Notebook: a nanobody against UPF0250 protein EOO69_08505

Target, UPF0250 protein EOO69_08505 (possibly one domain of it): MTDHNAQTLANTLAANNSVENPPLNEELWQFPMDYPIKLIGLAVPELRSEIEAILLKHFPDFDVNSIEVHPSSKGTYHSVRAHLRFENIEQVHALYADLKACEHIKTAL
Binder, starting nanobody: EVQLVESGGGLVQAGESLRLSCAASGSTSNILYEGWYRQPPGKQREGVAAIVGDILIRYAESVKGRFAISKANAKNTVYLQMNSLRPEDTAVYYCKVRTKNGNYWGQGTQVTVSS

Predicted structure:
């Protein structure tokens, strides 16, 4: 099991290592932010390529070969997993709008 | 302009659960994210949980595994399920909405957890 508490503290201290901004846990969104996104979509042939196109639009340097696809227990859906790096809240919102517009994507986690 | 109505606060014993609700109305199309914040007695307000649509969820380390944020898209309502409550969770809980024009806050709902 990865020690998330130690890694989270180190990331917080690095992000807040400014003499005028002592670390406070008031805001939960601190950018840049690494995010392991999980996209649940219908198990159709187009699913992966549509997700790849959306991710490349928002993350031009994204490595599509790093995507992992896992079938659901019943096989009706696939879980498509990717590791993203968000630079700001506007980028997150813009990605969400495109994901919601894709008819084959049912949930993003 | 966004209006927020919080509900579900109250007095409970340690180990019990509560669910908070926050209904948003008004100009909700410009919302960037929604979240829950709390202000414990005599302390600064602190973030508890936040969500962008249904895609990004963040929790304060102190509530991970006990609290869950969720959203009912059709109702413009965000929830905070609070399980395994502790006296340290005693606070006024506030709903927050961030838009491009700034932050909007609810009036707050008191949660008191007795030993």
């Amino acid at each position: 099991m990865t020690d998330h508490n130690a890694q989270t503290l180190a990331n917080t201290l690095a992000a807040n290592n400014s003499v005028e901004n002592p670390p406070l846990n008031e805001e939960l969104w601190q950018f840049p932010m690494d995010y392991p996104i999980k996209l649940i979509g219908l198990a159709v042939p187009e699913l992966r390529s549509e997700i790849e196109a959306i991710l490349l639009k928002h993350f031009p340097d994204f490595d599509v070969n790093s995507i992992e696809v896992h079938p659901s227990s019943k096989g009706t859906y696939h879980s498509v997993r990717a590791h993203l790096r968000f630079e700001n809240i506007e980028q997150v919102h813009a990605l969400y709008a495109d994901l919601k517009a894709c008819e084959h994507i049912k949930t993003a986690l | 302009e966004v209006q927020l109505v919080e509900s579900g606060g109250g007095l409970v014993q340690a180990g019990e659960s509560l669910r908070l609700s926050c209904a948003a109305s008004g100009s909700t199309s410009n919302i960037l994210y929604e979240g829950w914040y709390r202000q414990p007695p005599g302390k600064q307000r602190e973030g508890v949980a936040a969500i962008v649509g249904d895609i990004l969820i963040r929790y304060a380390e102190s509530v991970k595994g006990r609290f869950a944020i969720s959203k009912a898209n059709a109702k413009n309502t965000v929830y905070l399920q609070m399980n395994s409550l502790r006296p340290e969770d005693t606070a006024v809980y506030y709903c927050k909405v961030r838009t491009k024009n700034g932050n909007y806050w609810g009036q707050g709902t008191q949660v008191t957890v007795s030993s």

In these notes, structures and binding effects alike are inferred by computation, not observed in an experiment. Binder residues are numbered sequentially along the chain shown, not by an antibody scheme.

The site on the target has three parts. One helix contributes Ile89, Glu90, Val92, His93, Tyr96, Ala97 and Lys100. A loop contributes Pro23, Glu26, Glu27, Leu28 and Trp29, and strands add Met33, Tyr35, Ala108 and Leu109. The surface is therefore mixed: greasy and aromatic patches, acidic spots at Glu26, Glu27 and Glu90, and a positive charge at Lys100. The starting nanobody has no confidently predicted pose here, so its own contacts cannot be read. Each mutant below is built on the best design so far and compared with it.

1. The mutation is Asp54→Glu, in CDR2 of the binder. What Asp54 touches is unknown, since the starting pose is uncertain. My guess is that Asp54→Glu leaves binding about unchanged. The new pose is just as uncertain, so no contact can be assigned to Glu54. Both side chains are acidic and differ only in length, which fits a neutral prediction. The starting design stays the best design so far.

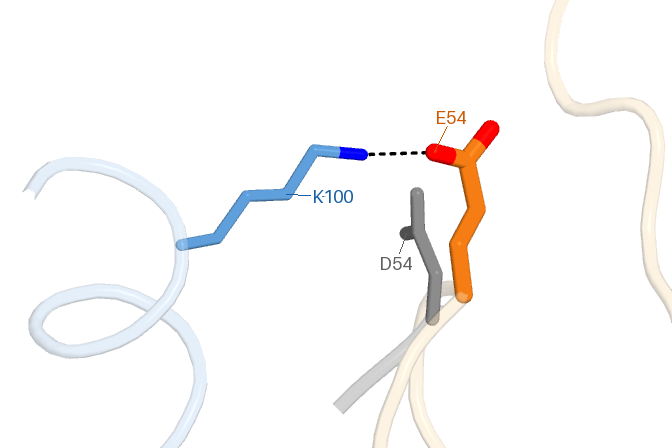
Asp54→Glu in close-up, old side chain gray, new one orange and the target's Lys100 blue, with the old binder laid onto the new pose. The close-ups each come from a single predicted structure, whose polar contacts are dashed; some don't hold up in repeat predictions, and the text doesn't count them.

2. Two mutations come together: Asn30→Asp in CDR1 + Gly53→Phe in CDR2. The old contacts of both residues are again unreadable. In terms of binding the target, Asn30→Asp + Gly53→Phe presumably makes the binder superior to the best design so far. A confident pose now appears. Phe53 lies against the target's His93, Tyr96, Ala97 and Lys100, while Asp30 has no steady contact. Glycine has no side chain to offer, so the large aromatic ring is a likely contributor, but the two mutations are not separated here. The double mutant becomes the best design so far.

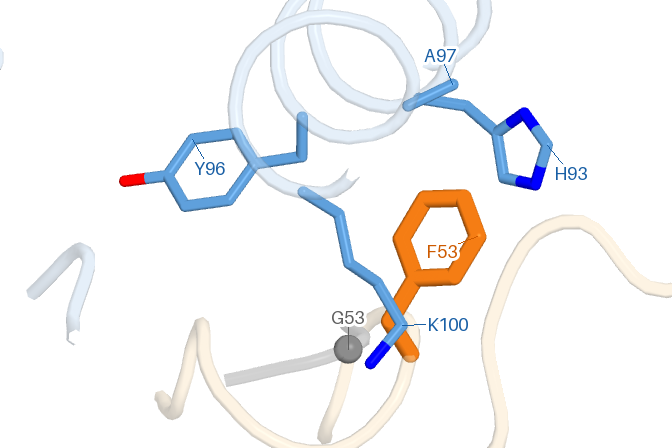
Gly53→Phe in close-up, with the target's His93, Tyr96, Ala97 and Lys100.

3. The mutation is Ile55→Ser, in CDR2. Ile55 packs against the target's Tyr96 and Ala108. It is through Ile55→Ser that the binder is modified, and its predicted affinity for the target rises by a large margin. Ser55 still touches Tyr96, and its side chain now hydrogen-bonds to the backbone of Ala108. Elsewhere, the binder's Tyr37 reaches the target's Glu26, Val52 reaches Val92 and Arg58 reaches Leu28, while Ala50 loses Leu28. A small polar side chain can satisfy a backbone group that isoleucine cannot, which may be part of the gain. This mutant becomes the best design so far.

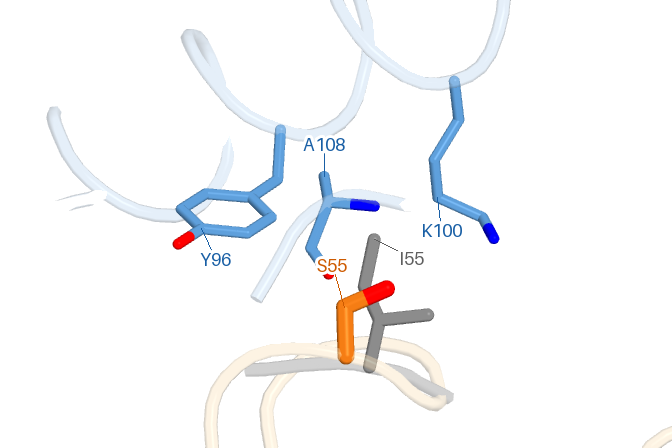
Ile55→Ser in close-up, with the target's Tyr96, Lys100 and Ala108.

4. Two CDR2 neighbours change: Phe53→Gln + Asp54→Glu. Phe53 packs against the target's His93, Tyr96, Ala97 and Lys100, and Asp54 forms a salt bridge with Lys100. According to the prediction, Phe53→Gln + Asp54→Glu makes the binder far worse at holding the target. Gln53 hydrogen-bonds to His93 and still touches Tyr96 and Ala97, but no longer packs against Lys100. Glu54 keeps the salt bridge. Two contacts vanish elsewhere: Tyr37 with Glu26, and the hydrogen bond from Ser55 to the backbone of Ala108. Glutamine lacks the aromatic ring, which may matter, though this pair cannot say which mutation does the harm. The best design so far keeps Phe53 and Asp54.

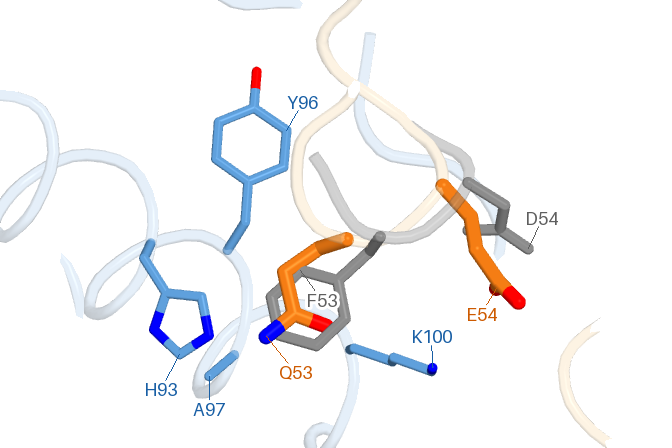
Phe53→Gln + Asp54→Glu in close-up, with the target's His93, Tyr96, Ala97 and Lys100.

5. Asp54→Glu now appears alone, with Phe53 and Ser55 in place. Asp54 forms its salt bridge with the target's Lys100. Binding to the target is what is examined for the Asp54→Glu variant, and the predicted result is a large loss relative to the best design so far. Glu54 forms the same salt bridge, so the listed contacts do not explain the drop. The charge is unchanged and only the length differs; perhaps the longer side chain fits less well in this pose. The mutant is set aside.

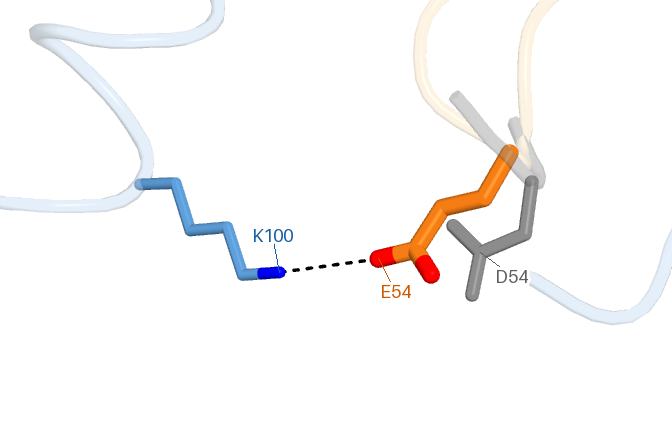
Asp54→Glu in close-up, with the target's Lys100 and the old binder laid onto the new pose.

6. Two CDR2 mutations: Ala50→Tyr + Ser55→Leu. Ala50 packs against the target's Trp29. Ser55 touches Tyr96 and hydrogen-bonds to the backbone of Ala108. Binding verdict, Ala50→Tyr + Ser55→Leu in the binder: much worsened, as modelled. The confident pose is gone, so neither new side chain has contacts to report. Tyrosine is far bulkier than alanine, and leucine's side chain cannot hydrogen-bond; either change could be at fault, and the pair does not tell them apart. The best design so far is unchanged.

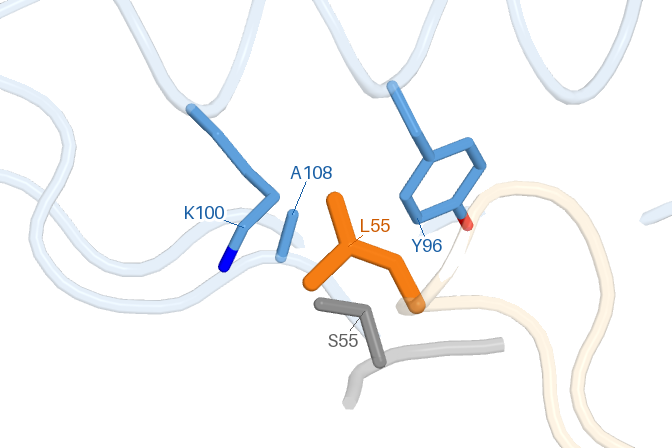
Ser55→Leu in close-up, with the target's Tyr96, Lys100 and Ala108 and the variant laid onto the earlier design's pose.

7. The mutations are Tyr33→Asn in CDR1 + Lys96→Phe in CDR3. Tyr33 hydrogen-bonds to the target's Glu27 and packs against Trp29 and Ile89. The binder's Lys96 forms a salt bridge with the same Glu27. My guess is that Tyr33→Asn + Lys96→Phe weakens binding severely. The pose shifts, Asn33 hydrogen-bonds to His93 instead, and Phe96 finds no steady contact. The backbone hydrogen bond from Ile31 to His93 is also lost. Phenylalanine has no charge to pair with Glu27, and asparagine offers little greasy surface to Trp29 and Ile89, but the shares of blame stay unknown. Tyr33 and Lys96 remain.

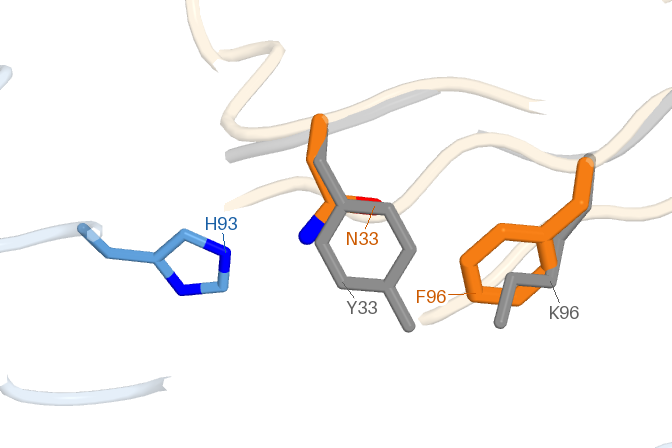
Tyr33→Asn + Lys96→Phe in close-up, with the target's His93 and the old binder laid onto the new pose.

8. The mutations are Tyr33→Leu in CDR1 + Ile57→Met in CDR2. Tyr33 has the contacts just described, with Glu27, Trp29 and Ile89, while Ile57 has no steady contact with the target. In terms of binding the target, Tyr33→Leu + Ile57→Met presumably makes the binder superior to the best design so far. Leu33 gives up the hydrogen bond to Glu27 but keeps Trp29 and Ile89, and Met57 still has no steady contact. Around them, the backbone hydrogen bond to His93 passes from Ile31 to Leu32, Ala50 moves from Trp29 to Leu28, and Val52 trades Val92 for Ile89. Leucine is a greasy match for Trp29 and Ile89, which may help, though the credit remains shared. This double mutant becomes the best design so far.

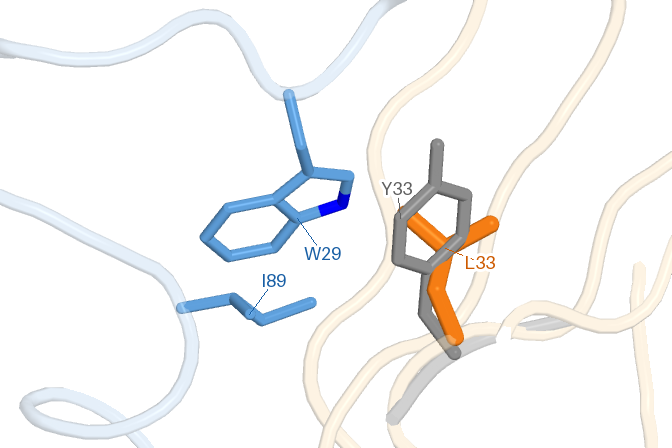
Tyr33→Leu in close-up, with the target's Trp29 and Ile89 and the old binder laid onto the new pose.

9. The mutation is Leu32→Tyr, in CDR1. Leu32 packs against the target's Ile89 and His93, and its backbone hydrogen-bonds to His93. It is through Leu32→Tyr that the binder is modified, and its predicted affinity for the target falls steeply. No confident pose remains, so the contacts of Tyr32 cannot be read. Tyrosine is larger than leucine and carries a polar hydroxyl, so it may not fit where leucine sits. Leu32 stays in the best design so far.

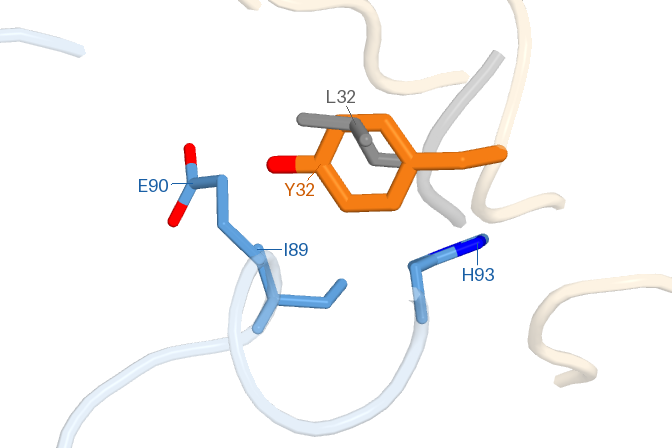
Leu32→Tyr in close-up, with the target's Ile89, Glu90 and His93 and the variant laid onto the earlier design's pose.

10. The same CDR1 change gains a CDR3 partner: Leu32→Tyr + Lys100→Ser, both in the binder. Leu32 holds Ile89 and His93 as before, and the binder's Lys100 has no steady contact with the target. According to the prediction, Leu32→Tyr + Lys100→Ser makes the binder far worse at holding the target. The pose is again too uncertain to read. Leu32→Tyr alone is already predicted to do this much harm, so nothing can be learned about the binder's Lys100. The mutant is set aside.

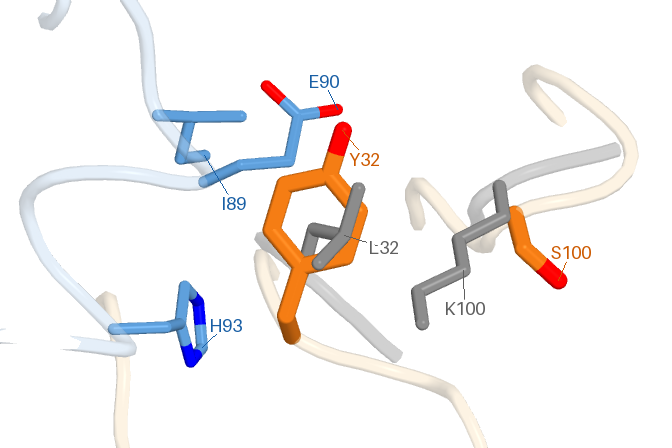
Leu32→Tyr + Lys100→Ser in close-up, with the target's Ile89, Glu90 and His93 and the variant laid onto the earlier design's pose.

11. Two CDR2 mutations: Val52→Ile + Arg58→Gln. Val52 packs against the target's Trp29, Ile89 and His93. Arg58 hydrogen-bonds through its side chain to the backbone of Leu28 and lies against Leu28, Trp29 and Met33. Binding to the target is what is examined for the Val52→Ile + Arg58→Gln variant, and the predicted result is a large loss relative to the best design so far. Ile52 exchanges His93 for Val92, Gln58 touches only Trp29, and the binder's Trp105 loses Glu26. Glutamine is shorter than arginine and uncharged, which may explain its reduced reach, but the pair leaves the blame undivided. Val52 and Arg58 stay.

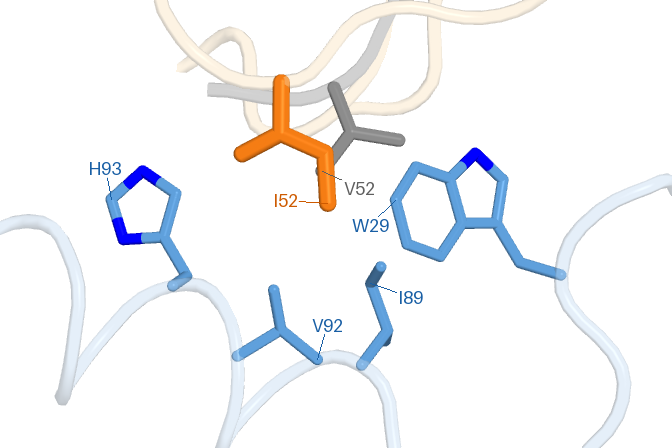
Val52→Ile in close-up, with the target's Trp29, Ile89, Val92 and His93.

12. The mutation is Leu32→Ile, a small change in CDR1. Leu32 packs against Ile89 and His93 and hydrogen-bonds to His93 through its backbone. Binding verdict, Leu32→Ile in the binder: much worsened, by prediction. Ile32 still touches Ile89 and His93, but the backbone hydrogen bond is gone and the pose shifts. Leu56 gains the target's Tyr35, while Ala50 loses Leu28 and Trp105 loses Glu26. The two side chains are equally greasy and equal in size, so the difference probably lies in shape. Leu32 is kept.

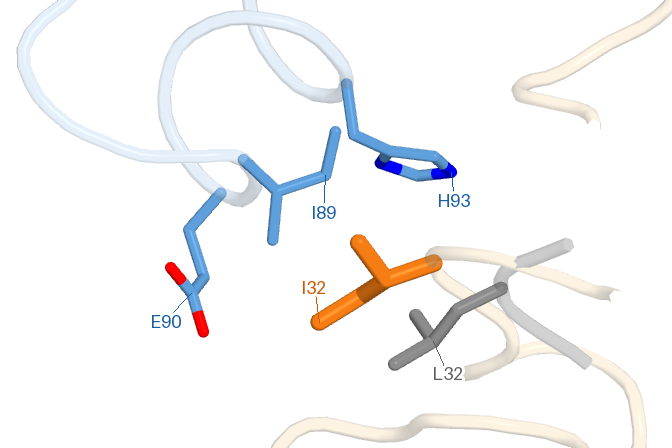
Leu32→Ile in close-up, with the target's Ile89, Glu90 and His93.

13. The mutation is Glu34→Ser, at the end of CDR1. Glu34 has no steady contact with the target. My guess is that Glu34→Ser weakens binding by a wide margin. Ser34 makes no steady contact either. Nearby, Leu32 picks up the target's Glu90, while Val52 loses Ile89 and Trp105 loses Glu26. The mutation removes a negative charge and shortens the side chain, so an indirect effect through the binder's own loops is possible, but the contacts do not settle it. Glu34 stays.

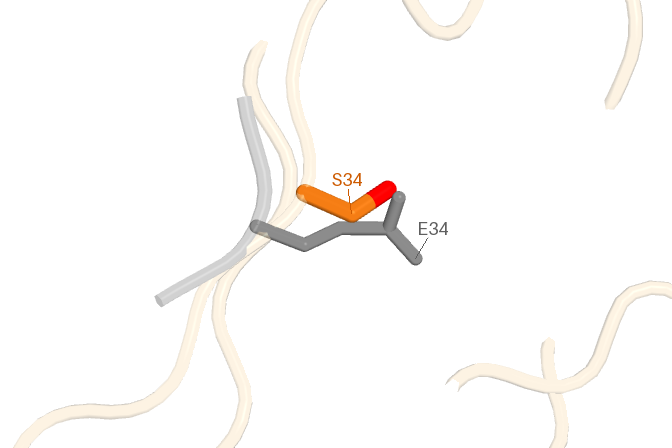
Glu34→Ser in close-up, with no target residue close enough to be drawn.

14. Arg58→Gln is now tried alone, in CDR2. Arg58 hydrogen-bonds to the backbone of the target's Leu28 and packs against Leu28, Trp29 and Met33. In terms of binding the target, Arg58→Gln presumably makes the binder far inferior to the best design so far. Gln58 still touches Leu28 and Trp29, but loses both Met33 and the hydrogen bond. The shorter, neutral side chain probably cannot replace arginine's reach. Arg58 remains in the best design so far.

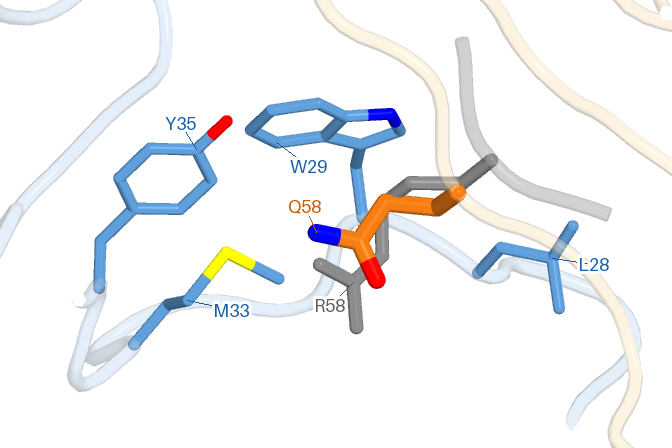
Arg58→Gln in close-up, with the target's Leu28, Trp29, Met33 and Tyr35.

15. Two mutations already seen are joined: Leu32→Tyr in CDR1 + Arg58→Gln in CDR2. The old residues hold Ile89 and His93 on one side, and Leu28, Trp29 and Met33 on the other. It is through Leu32→Tyr + Arg58→Gln that the binder is modified, and its predicted affinity for the target falls sharply. The binder settles in a different pose: Tyr32 hydrogen-bonds to His93 and packs against His93, Tyr96 and the target's Lys100, while Gln58 lands on Asn21 and Pro23. Each mutation is predicted to be very harmful alone, and the new contacts do not appear to make up for what is lost. The mutant is set aside.

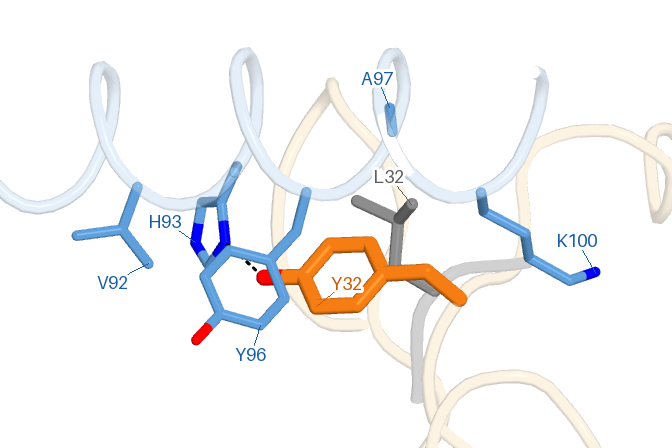
Leu32→Tyr in close-up, with the target's Val92, His93, Tyr96, Ala97 and Lys100 and the old binder laid onto the new pose.

16. The mutations are Arg58→Gln in CDR2 + Lys100→Ser in CDR3 of the binder. Arg58 has its usual hold on Leu28, Trp29 and Met33, and the binder's Lys100 touches nothing steadily. According to the prediction, Arg58→Gln + Lys100→Ser makes the binder far worse at holding the target. The pose shifts, neither Gln58 nor Ser100 has a steady contact, and Trp105 loses Glu26. The loss of arginine is reason enough, since Arg58→Gln alone is predicted to be just as damaging in kind; the part played by Lys100→Ser stays unknown. Both original residues are kept.

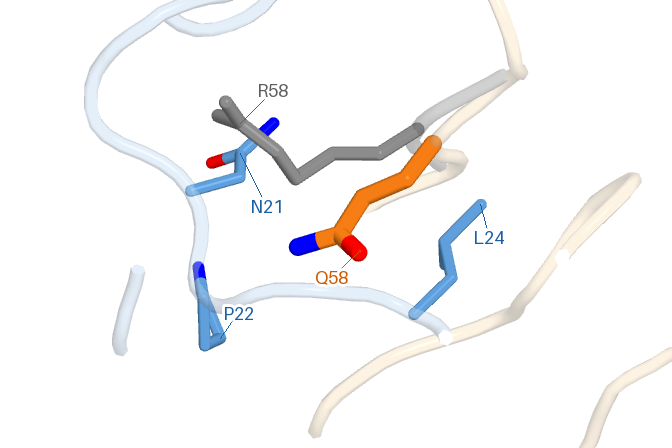
Arg58→Gln in close-up, with the target's Asn21, Pro22 and Leu24 and the old binder laid onto the new pose.

17. Two CDR2 mutations: Val52→Ile + Asp54→Glu. Val52 packs against Trp29, Ile89 and His93, and Asp54 has no steady contact in this design. Binding to the target is what is examined for the Val52→Ile + Asp54→Glu variant, and the predicted result is a plain loss relative to the best design so far. Ile52 touches the same three residues, and Glu54 still touches nothing steadily. Phe53 loses Ala97 and Trp105 loses Glu26. Both new side chains are slightly larger than the old ones, so a small misfit in CDR2 is possible, but the mutations are not separated. The mutant is set aside.

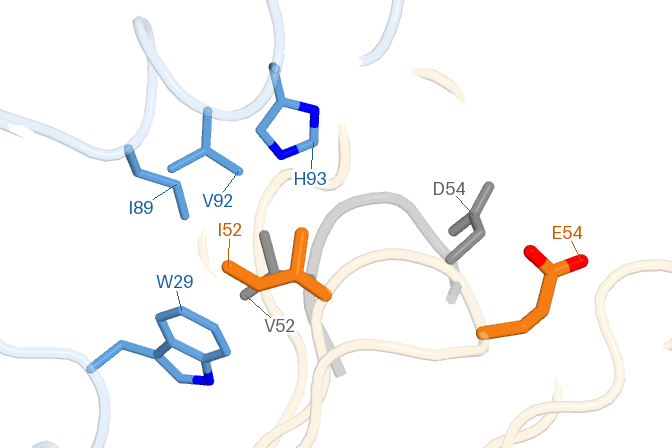
Val52→Ile + Asp54→Glu in close-up, with the target's Trp29, Ile89, Val92 and His93.

The best design overall is therefore the one from mutant 8. It carries Asn30→Asp, Tyr33→Leu, Gly53→Phe, Ile55→Ser and Ile57→Met, and is predicted to bind far better than the start, with a confident pose.

Binder, final design: EVQLVESGGGLVQAGESLRLSCAASGSTSDILLEGWYRQPPGKQREGVAAIVFDSLMRYAESVKGRFAISKANAKNTVYLQMNSLRPEDTAVYYCKVRTKNGNYWGQGTQVTVSS

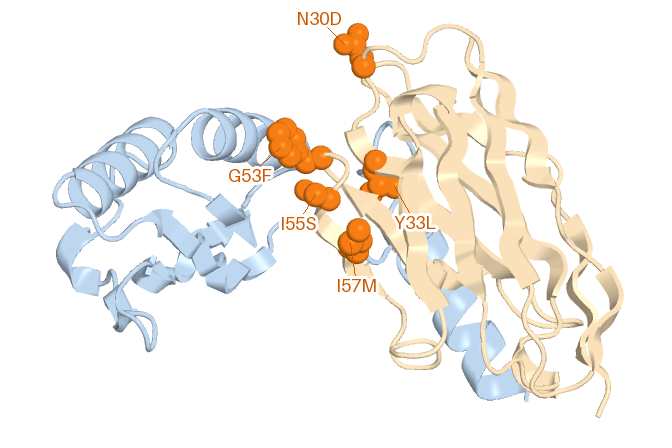
The whole complex of the final design, target pale blue and binder pale orange, with the side chains that differ from the start as orange spheres.

What this target wants, as far as the predictions go, is a greasy centre with polar anchors around it. In CDR1, they favor leucine at position 32, against Ile89 and His93; tyrosine and even isoleucine are each predicted to be far worse alone. Leucine at 33 suits Trp29 and Ile89, though it arrived together with Ile57→Met. Glu34 is best left alone, despite touching nothing on the target.

In CDR2, the predictions favor a large aromatic at 53, over His93, Tyr96, Ala97 and Lys100, although phenylalanine was never tested by itself. Position 55 wants a small polar side chain that can reach the backbone of Ala108: serine in place of isoleucine is a large predicted gain on its own. Position 58 wants arginine, long enough to hold Leu28, Trp29 and Met33; glutamine is predicted to fail there alone and in company. Asp54 should stay aspartate once the pose is established, even though glutamate looked neutral in the starting design. Small residues at 50 and 52 fit the final interface, but their replacements were tried only in pairs, so caution about bulk there is tentative.

The acidic loop of the target asks for positive charge and polar contacts. In the final model the binder's Lys96 pairs with Glu27 and Arg45 with Glu26, while Tyr37, Gly47 and Trp105 also meet this loop. Replacing Lys96 with a neutral side chain is best avoided, with the reservation that it was tested only alongside a change at 33. The broader lesson is that keeping a contact is not enough: Asp54→Glu keeps its salt bridge and Leu32→Ile keeps its packing, yet both are predicted to cost a great deal.